# Fitting a nanobody to a methionine-rich protein surface

A surface built from methionine, proline and isoleucine offers a binder much to bury but few hydrogen-bonding side chains to fix its orientation. This was the problem posed by a lipocalin/cytosolic fatty-acid binding domain-containing protein from Neoptera. The site on this target combined helical residues, among them tyrosine and lysine, with nearby loops and a strand arginine.

Target sequence: MASLVGNYQHERNENLDEYFKAVGVPYIPRKMMGMTSPRLEIQKNDEEDKWTIRTITMMRTSELVFKIGEEFEETMASGVVLKNVASLEEDGSLVIHSTAQDDTKVTRKYELKEDQIILTMTHEQSGQVAKRYFKKIP

Starting nanobody (VHH) sequence: EVQLVESGGGLVQPGGSLTLSCAASGFTFIIQVMAWYRQAPGKKRELVAGVFINGRTVYMDSVKGRFTISRDNAKNSVYLQMNSLRAEDTAVYYCAAYVGEDPFTVYWGQGTLVTVSS

The predicted pose of the binder on its target:
Amino acid sequence: MASLVGNYQHERNENLDEYFKAVGVPYIPRKMMGMTSPRLEIQKNDEEDKWTIRTITMMRTSELVFKIGEEFEETMASGVVLKNVASLEEDGSLVIHSTAQDDTKVTRKYELKEDQIILTMTHEQSGQVAKRYFKKIP
Amino acid sequence: EVQLVESGGGLVQPGGSLTLSCAASGFTFIIQVMAWYRQAPGKKRELVAGVFINGRTVYMDSVKGRFTISRDNAKNSVYLQMNSLRAEDTAVYYCAAYVGEDPFTVYWGQGTLVTVSS
């Protein structure tokens, strides 16, 4: 049974610009986000039943620490605050449902396929869907 | 110490021209994008034009064909040539610098006022 735990390197995106446009990200930040190639780290502490997801770039590390089913806050680099709840699907995929203060709703699904994580981001109100692809690294 | 210094604002008649300049100093990371924003009274700050380090440009629709953005990477300077000015172009114009590959690390100048009036 393959696990999401590991280190991954970003390889490519699908529909990222249209997704961020729908979410309301301003033009220049939106175009710059498409230029990034982050490293993704996923860890699980079984004793505390806690997950950690790190997104690492040259200038910034963003970290999410959470337990399944328990609400947690995320302050994005933009300053936007999200209320998040994570769940595990039967196939082992990790899904985070997020609500911003302006009632924007997005879903992030981390899905393992072979040696690759596919992060599917959905803007629920518009139906726009983007994907980011990460390949497992040692 | 990081600084962005704008100049070139002023009073101009409709149909006239102005050139805005912004000089960046003290930056230790590459400035990926230099941009001009403007804020008219009672309105939110909005992007006017931007230029990427590779020369790619972007313009808001209402200024296309009238404004030209350019940058001099050696001087870390950005310029906005504004032609065929209209009353609705009246605003405080702000220089912005986006550094590195971080879309949320942005520096702002203090602004320069452009007034288009008879």

Residues are numbered sequentially along each chain, not by an antibody scheme. Initially, all three of the binder's complementarity-determining regions (CDRs) met the target's helical stretch from Tyr27 to Met33, while CDR3 also reached target Met59, Arg60, Ala77 and Ser78. Each variant was made from, and compared with, the best design so far, termed the reference. All structures and binding outcomes described here were computed, and none was measured.

## 1. Y98F and F104Y

In CDR3, Tyr98 lay against target Ile28, Pro29 and Met32, and Phe104 against target Pro29, Met33, Ala77 and Ser78. When Y98F and F104Y were made, predicted binding fell sharply. The variant could not be placed reliably on the target. One ring had lost a hydroxyl and the other had gained one, suggesting that at least one position was sensitive to small changes.

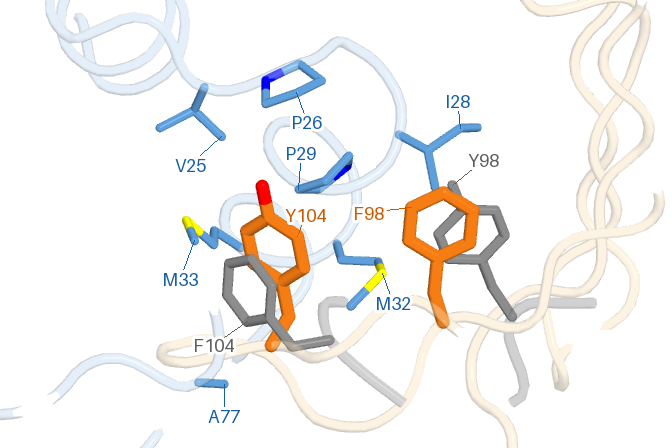
Y98F and F104Y are shown with old side chains in gray, new ones in orange and target residues, including Ile28, Pro29, Met32 and Met33, in blue. In every panel, a dashed line is a polar contact in that particular model; the text counts only contacts that most of the models share.

## 2. G50K and Y98K

Binder Gly50 had no persistent target contact, whereas Tyr98 covered target Ile28, Pro29 and Met32. On introducing G50K and Y98K, we saw much looser predicted binding. No dependable pose emerged. Burying a charge among these nonpolar residues would probably be costly, although a long side chain at position 50 may also have interfered.

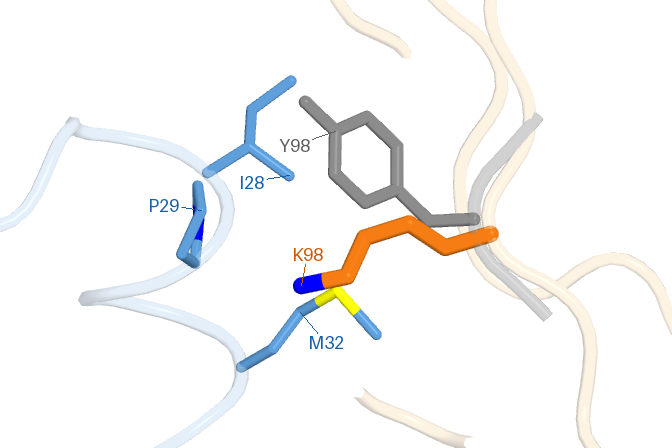
Y98K is overlaid on the reference pose beside target Ile28, Pro29 and Met32.

## 3. Q32L and V58F

Binder Gln32 touched target Met32, and Val58 in CDR2 touched target Tyr27. Carrying Q32L and V58F, the binder formed a modelled interaction that roughly matched that of the reference, and neither substitution was retained. Leu32 kept the old contact, while Phe58 reached both Tyr27 and Ile28 of the target. Further nonpolar contacts appeared elsewhere, perhaps offset by the loss of a hydrogen bond from binder Thr105 to target Arg60.

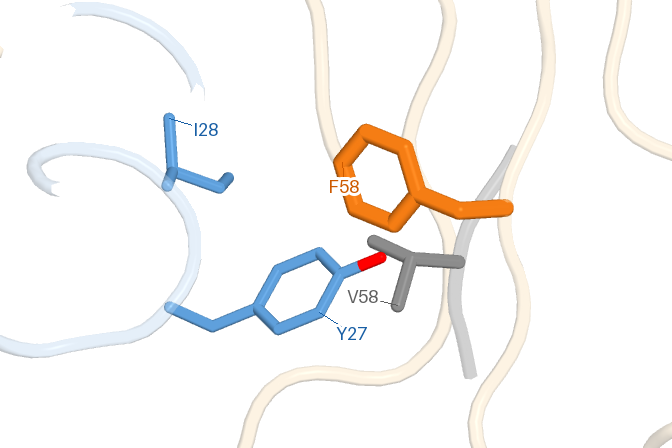
V58F is shown with target Tyr27 and Ile28.

## 4. G100D and D102N

In CDR3, Gly100 grazed target Met32 and Met59, while Asp102 rested on target Met59 and formed a salt bridge with target Arg60. Versus the reference, the G100D/D102N variant was predicted to be the stronger binder, and it became the new reference.

Asp100 remained peripheral, but Asn102 now hydrogen-bonded to the backbone of target Ala77. Binder Phe52 and Phe104 gained contacts with target Met35 and Val25, respectively. Both the salt bridge and the Thr105 hydrogen bond disappeared, so the backbone bond and broader nonpolar contact may have outweighed these links to target Arg60.

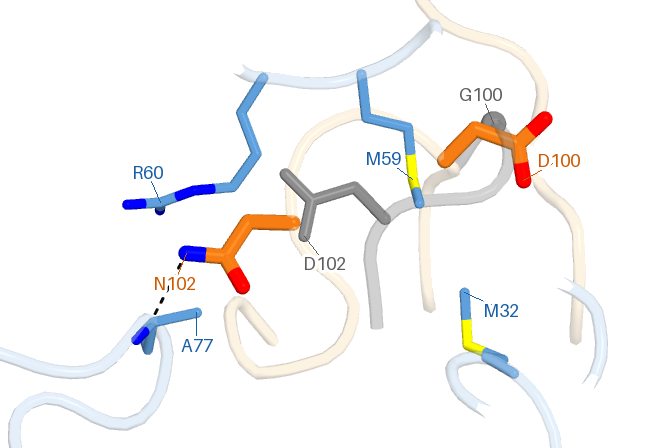
G100D and D102N are shown with target Met32, Met59, Arg60 and Ala77.

## 5. Y98L and N102F

Binder Tyr98 sat on target Ile28, Pro29 and Met32, and Asn102 bonded to the backbone of target Ala77. With Y98L and N102F in place, computed binding dropped steeply. The complex had no trustworthy geometry. Leucine lacks tyrosine's flat face, and a phenyl ring cannot replace an amide's hydrogen bond, so either loss could have been responsible.

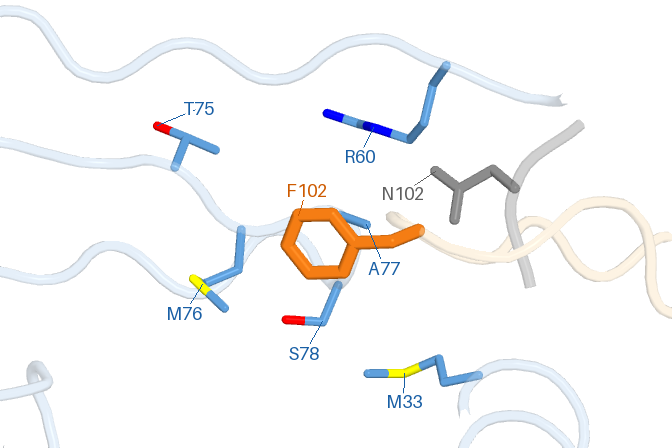
N102F is overlaid on the reference pose near target Met33, Arg60, Ala77 and Ser78.

## 6. V58F and E101I

Binder Val58 contacted target Tyr27, while Glu101 only brushed target Met59 and Arg60. Introducing V58F and E101I gave tighter predicted binding, and both were carried forward.

Phe58 spanned target Tyr27 and Ile28, Ile101 settled against target Met59, and binder Arg56 no longer lay close to the similarly charged target Lys31. Both substitutions plausibly buried more nonpolar surface. V58F had brought no net gain in variant 3, which hints at a role for Ile101, but the different backgrounds prevented firm attribution.

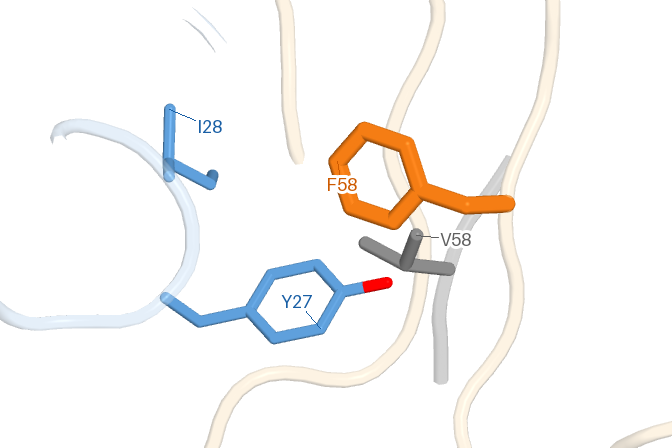
V58F is shown beside target Tyr27 and Ile28.

## 7. V99T and V106I

In CDR3, Val99 made only glancing contact with target Met32, and Val106 had no regular partner on the target. Carrying V99T and V106I, the binder formed a stronger modelled interaction than the reference, which it replaced. Thr99 and Ile106 were no more engaged than their predecessors, so their own contacts did not explain the gain. Binder Asp100, however, now leaned on target Met59, possibly reflecting a small adjustment of the loop.

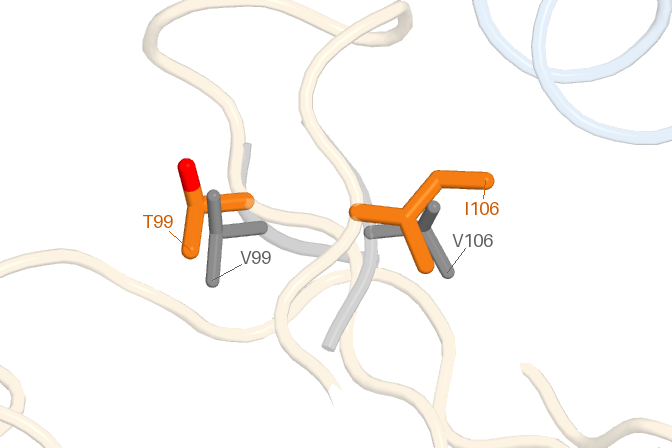
V99T and V106I are shown, with no target residue near enough to be drawn.

## 8. Q32S and F58D

Binder Gln32 met target Met32, and Phe58 covered target Tyr27 and Ile28. Against the reference, the Q32S/F58D variant was predicted to be the weaker binder. Ser32 lost steady contact, while Asp58 touched and hydrogen-bonded to target Tyr27 but no longer reached Ile28. Binder Val33 and Asp100 also parted from target Ile28 and Met59, respectively. The new hydrogen bond apparently did not repay the lost packing.

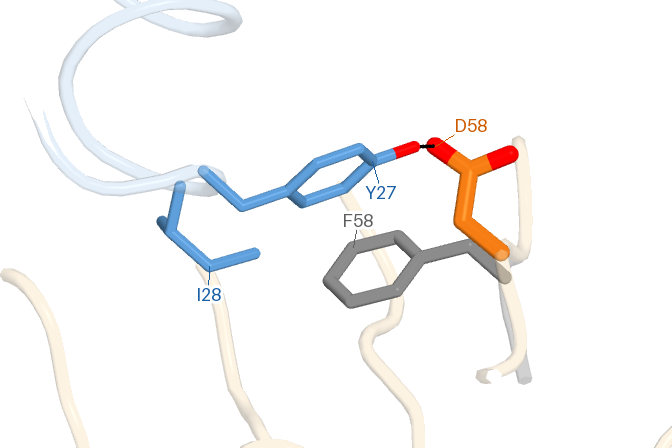
F58D is shown with target Tyr27 and Ile28.

## 9. R56S and T57A

In CDR2, Arg56 skimmed target Met35, and Thr57 made no lasting contact. When R56S and T57A were made, predicted binding stayed about level, and the reference was kept. Neither smaller residue engaged the target, consistent with these side chains contributing little to the interface.

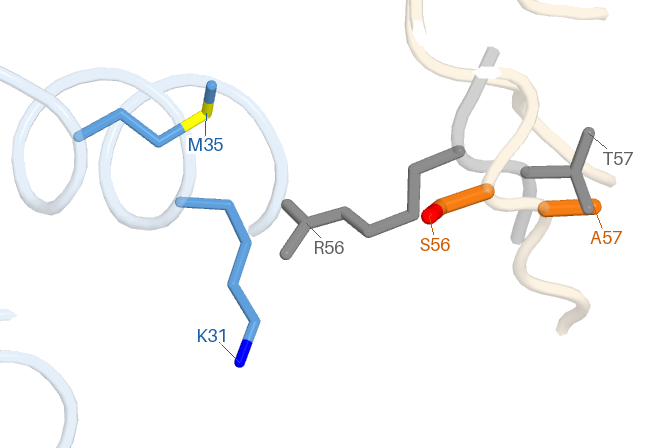
R56S and T57A are shown near target Lys31 and Met35.

## 10. F58V and P103L

Binder Phe58 lay across target Tyr27 and Ile28, and Pro103 against target Pro29 and Met32. On introducing F58V and P103L, we saw far looser computed binding. Val58 retained only target Tyr27, whereas Leu103 kept the proline's partners and added target Met33. Proline restricts the backbone, so its removal may have loosened CDR3 despite the added contact, compounding the loss of the ring at position 58.

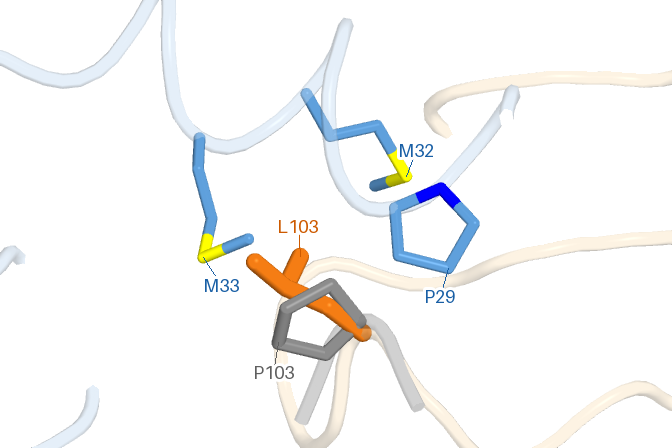
P103L is shown with target Pro29, Met32 and Met33.

## 11. T99V and N102D

Binder Thr99 lay at the fringe of target Met32, while Asn102 rested on target Ala77 and bonded to its backbone. Carrying the reversions T99V and N102D, the binder formed a weaker predicted interaction than the reference. Val99 stayed marginal, Asp102 held no stable contact, and binder Asp100 lost its packing with target Met59. Aspartate lacks asparagine's side-chain hydrogen-bond donor, which may explain the missing backbone bond, and its earlier salt bridge did not return.

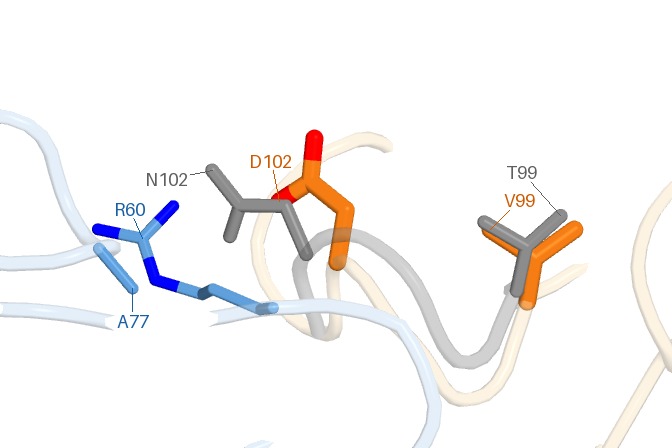
T99V and N102D are shown with target Arg60 and Ala77.

## 12. A35Y and N102D

Binder Ala35 scarcely reached target Ile28, and Asn102 held the backbone of target Ala77. Versus the reference, the A35Y/N102D variant was predicted to be much the weaker binder. Its position on the target was unresolved. Because the other N102D variant had suffered less, the bulky tyrosine may have added crowding near target Ile28.

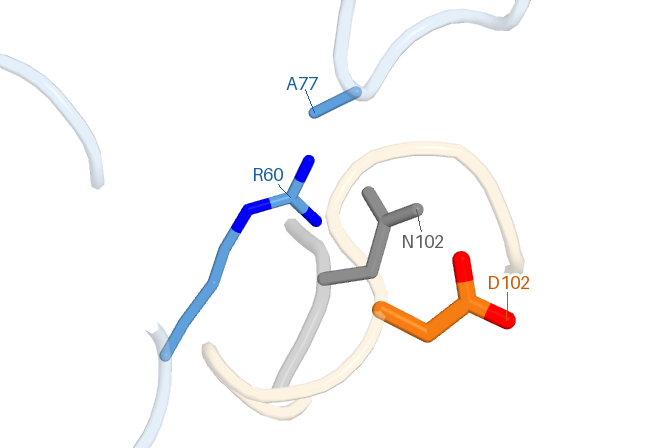
N102D is overlaid on the reference pose beside target Arg60 and Ala77.

## 13. Q32Y and I101W

Binder Gln32 and Ile101 contacted target Met32 and Met59, respectively. When Q32Y and I101W were made, modelled binding declined severely. No reliable arrangement of the complex was found. Aromatic rings often pair well with methionine, but one or both may have been too large for the space here.

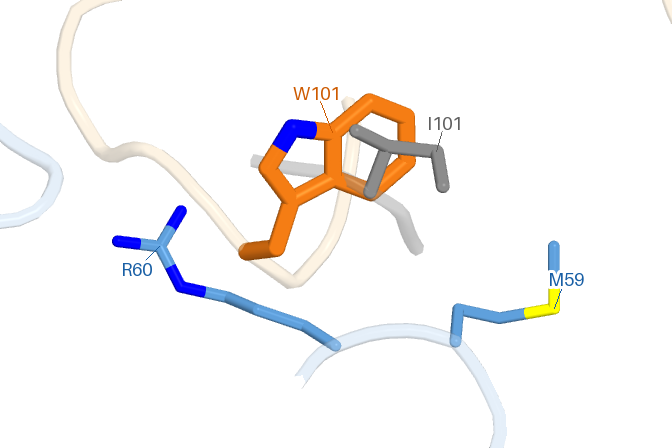
I101W is overlaid on the reference pose near target Met59 and Arg60.

## 14. R56S and I101Y

Binder Arg56 lightly touched target Met35, and Ile101 rested against target Met59. Introducing R56S and I101Y left predicted binding essentially steady, and the reference stood. Ser56 had no consistent partner, while Tyr101 exchanged the methionine contact for a backbone hydrogen bond with target Arg60. Position 101 thus appeared able to accommodate a ring, with one interaction perhaps compensating for the other.

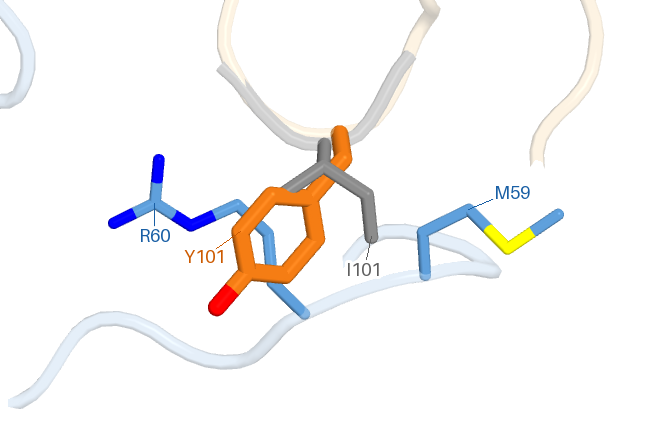
I101Y is shown with target Met59 and Arg60.

## 15. F58D and Y98I

Binder Phe58 covered target Tyr27 and Ile28, and Tyr98 covered target Ile28, Pro29 and Met32. Carrying F58D and Y98I, the binder formed a far weaker computed interaction than the reference. Its placement was too uncertain to assign contacts. Removing both rings from around target Ile28 probably cost more than removing one, in keeping with the milder decline of variant 8.

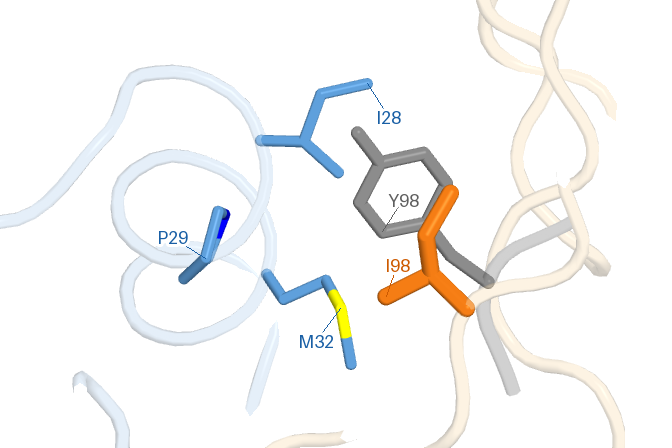
Y98I is shown with target Ile28, Pro29 and Met32.

## 16. F52H and F104L

Binder Phe52 touched target Met35, while Phe104 nestled among target Val25, Pro29, Met33, Ala77 and Ser78. Relative to the reference, the F52H/F104L variant was expected to be by far the weaker binder.

His52 preserved its contact, but Leu104 reached only target Pro26, Pro29 and Ser78. Binder Asn102 lost its backbone bond, and binder Pro103 and Phe58 separated from target Pro29 and Ile28, respectively. Although some contacts formed elsewhere, leucine may have underfilled the space between the target's helix and loops.

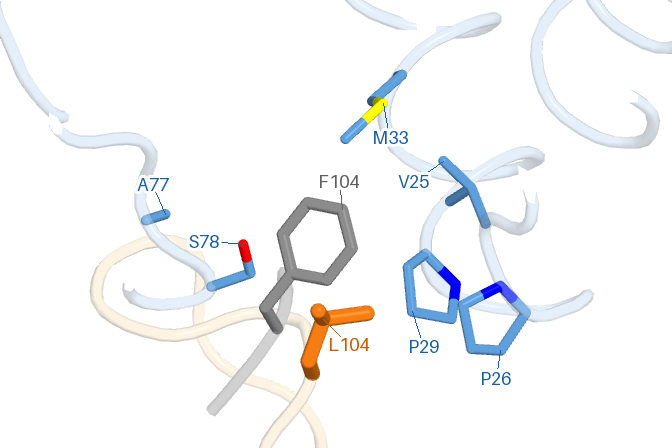
F104L is shown among target Val25, Pro26, Pro29, Met33, Ala77 and Ser78.

## 17. Y98F and F104W

Binder Tyr98 lay on target Ile28, Pro29 and Met32, while Phe104 bridged target Pro29, Met33 and the neighbouring loops. When Y98F and F104W were made, predicted binding fell markedly. Trp104 kept all the former contacts and added target Pro26, but Phe98 lost target Pro29, and binder Asn102 lost its bond to target Ala77. The larger ring may have displaced CDR3, or the Tyr98 hydroxyl, also absent in variant 1, may have mattered.

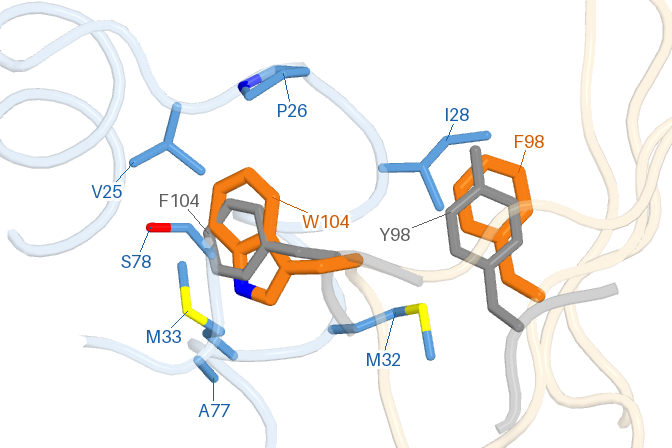
Y98F and F104W are shown with target residues including Val25, Pro26, Ile28, Met32 and Ala77.

## 18. D100N and I101L

Binder Asp100 and Ile101 both leaned on target Met59. On introducing D100N and I101L, we saw little change in predicted binding, and neither was adopted. Leu101 maintained the contact, while Asn100 only grazed the methionine. Neither the charge at position 100 nor the exact branching at position 101 seemed essential.

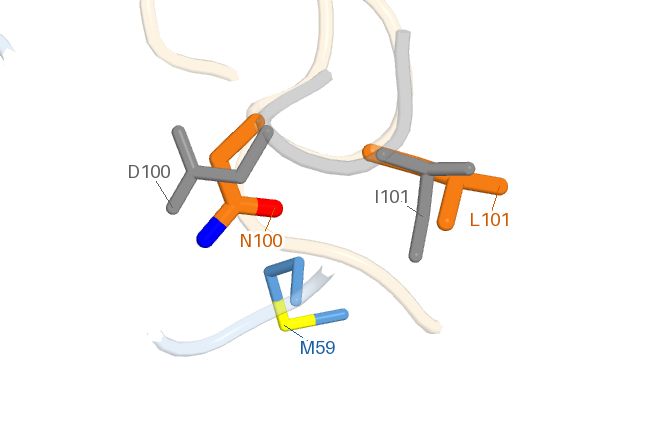
D100N and I101L are shown with target Met59.

## The resulting design and the preferences of the site

The best design overall was variant 7, carrying V58F, V99T, G100D, E101I, D102N and V106I. It was predicted to bind far better than the starting nanobody, with moderate confidence in the modelled interface.

Final sequence: EVQLVESGGGLVQPGGSLTLSCAASGFTFIIQVMAWYRQAPGKKRELVAGVFINGRTFYMDSVKGRFTISRDNAKNSVYLQMNSLRAEDTAVYYCAAYTDINPFTIYWGQGTLVTVSS

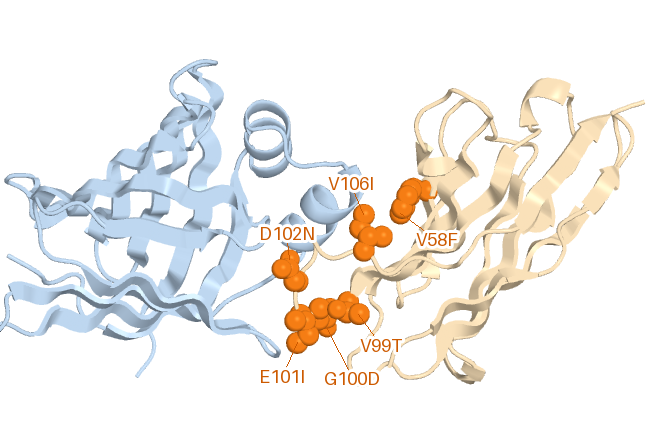
The whole final complex is shown with the target in pale blue, the binder in pale orange and side chains that differ from the start as orange spheres.

Because substitutions came in pairs, preferences at single positions remain inferences. The predictions favored nonpolar cover over the target's helical residues, with binder Phe58 and Leu47 on target Tyr27 and Ile28, binder Val33 and Tyr98 on target Ile28 and Met32, and binder Phe52 on target Met35. In CDR3 they favored a neutral amide at 102 for the backbone of target Ala77, proline at 103 against target Pro29 and Met32, and phenylalanine at 104 between helix and loops. Binder position 101 accepted isoleucine, leucine or tyrosine, and positions 56 and 57 tolerated smaller residues.

The predictions disfavored every variant that replaced binder Tyr98, Pro103 or Phe104, even conservatively. They also went against variants that introduced aspartate at 58 or 102, tyrosine at 35, or large rings at both 32 and 101. Overall, they favored closely fitted nonpolar side chains, supported by a hydrogen bond to the target backbone, over simply adding bulk or pairing a charge with target Arg60.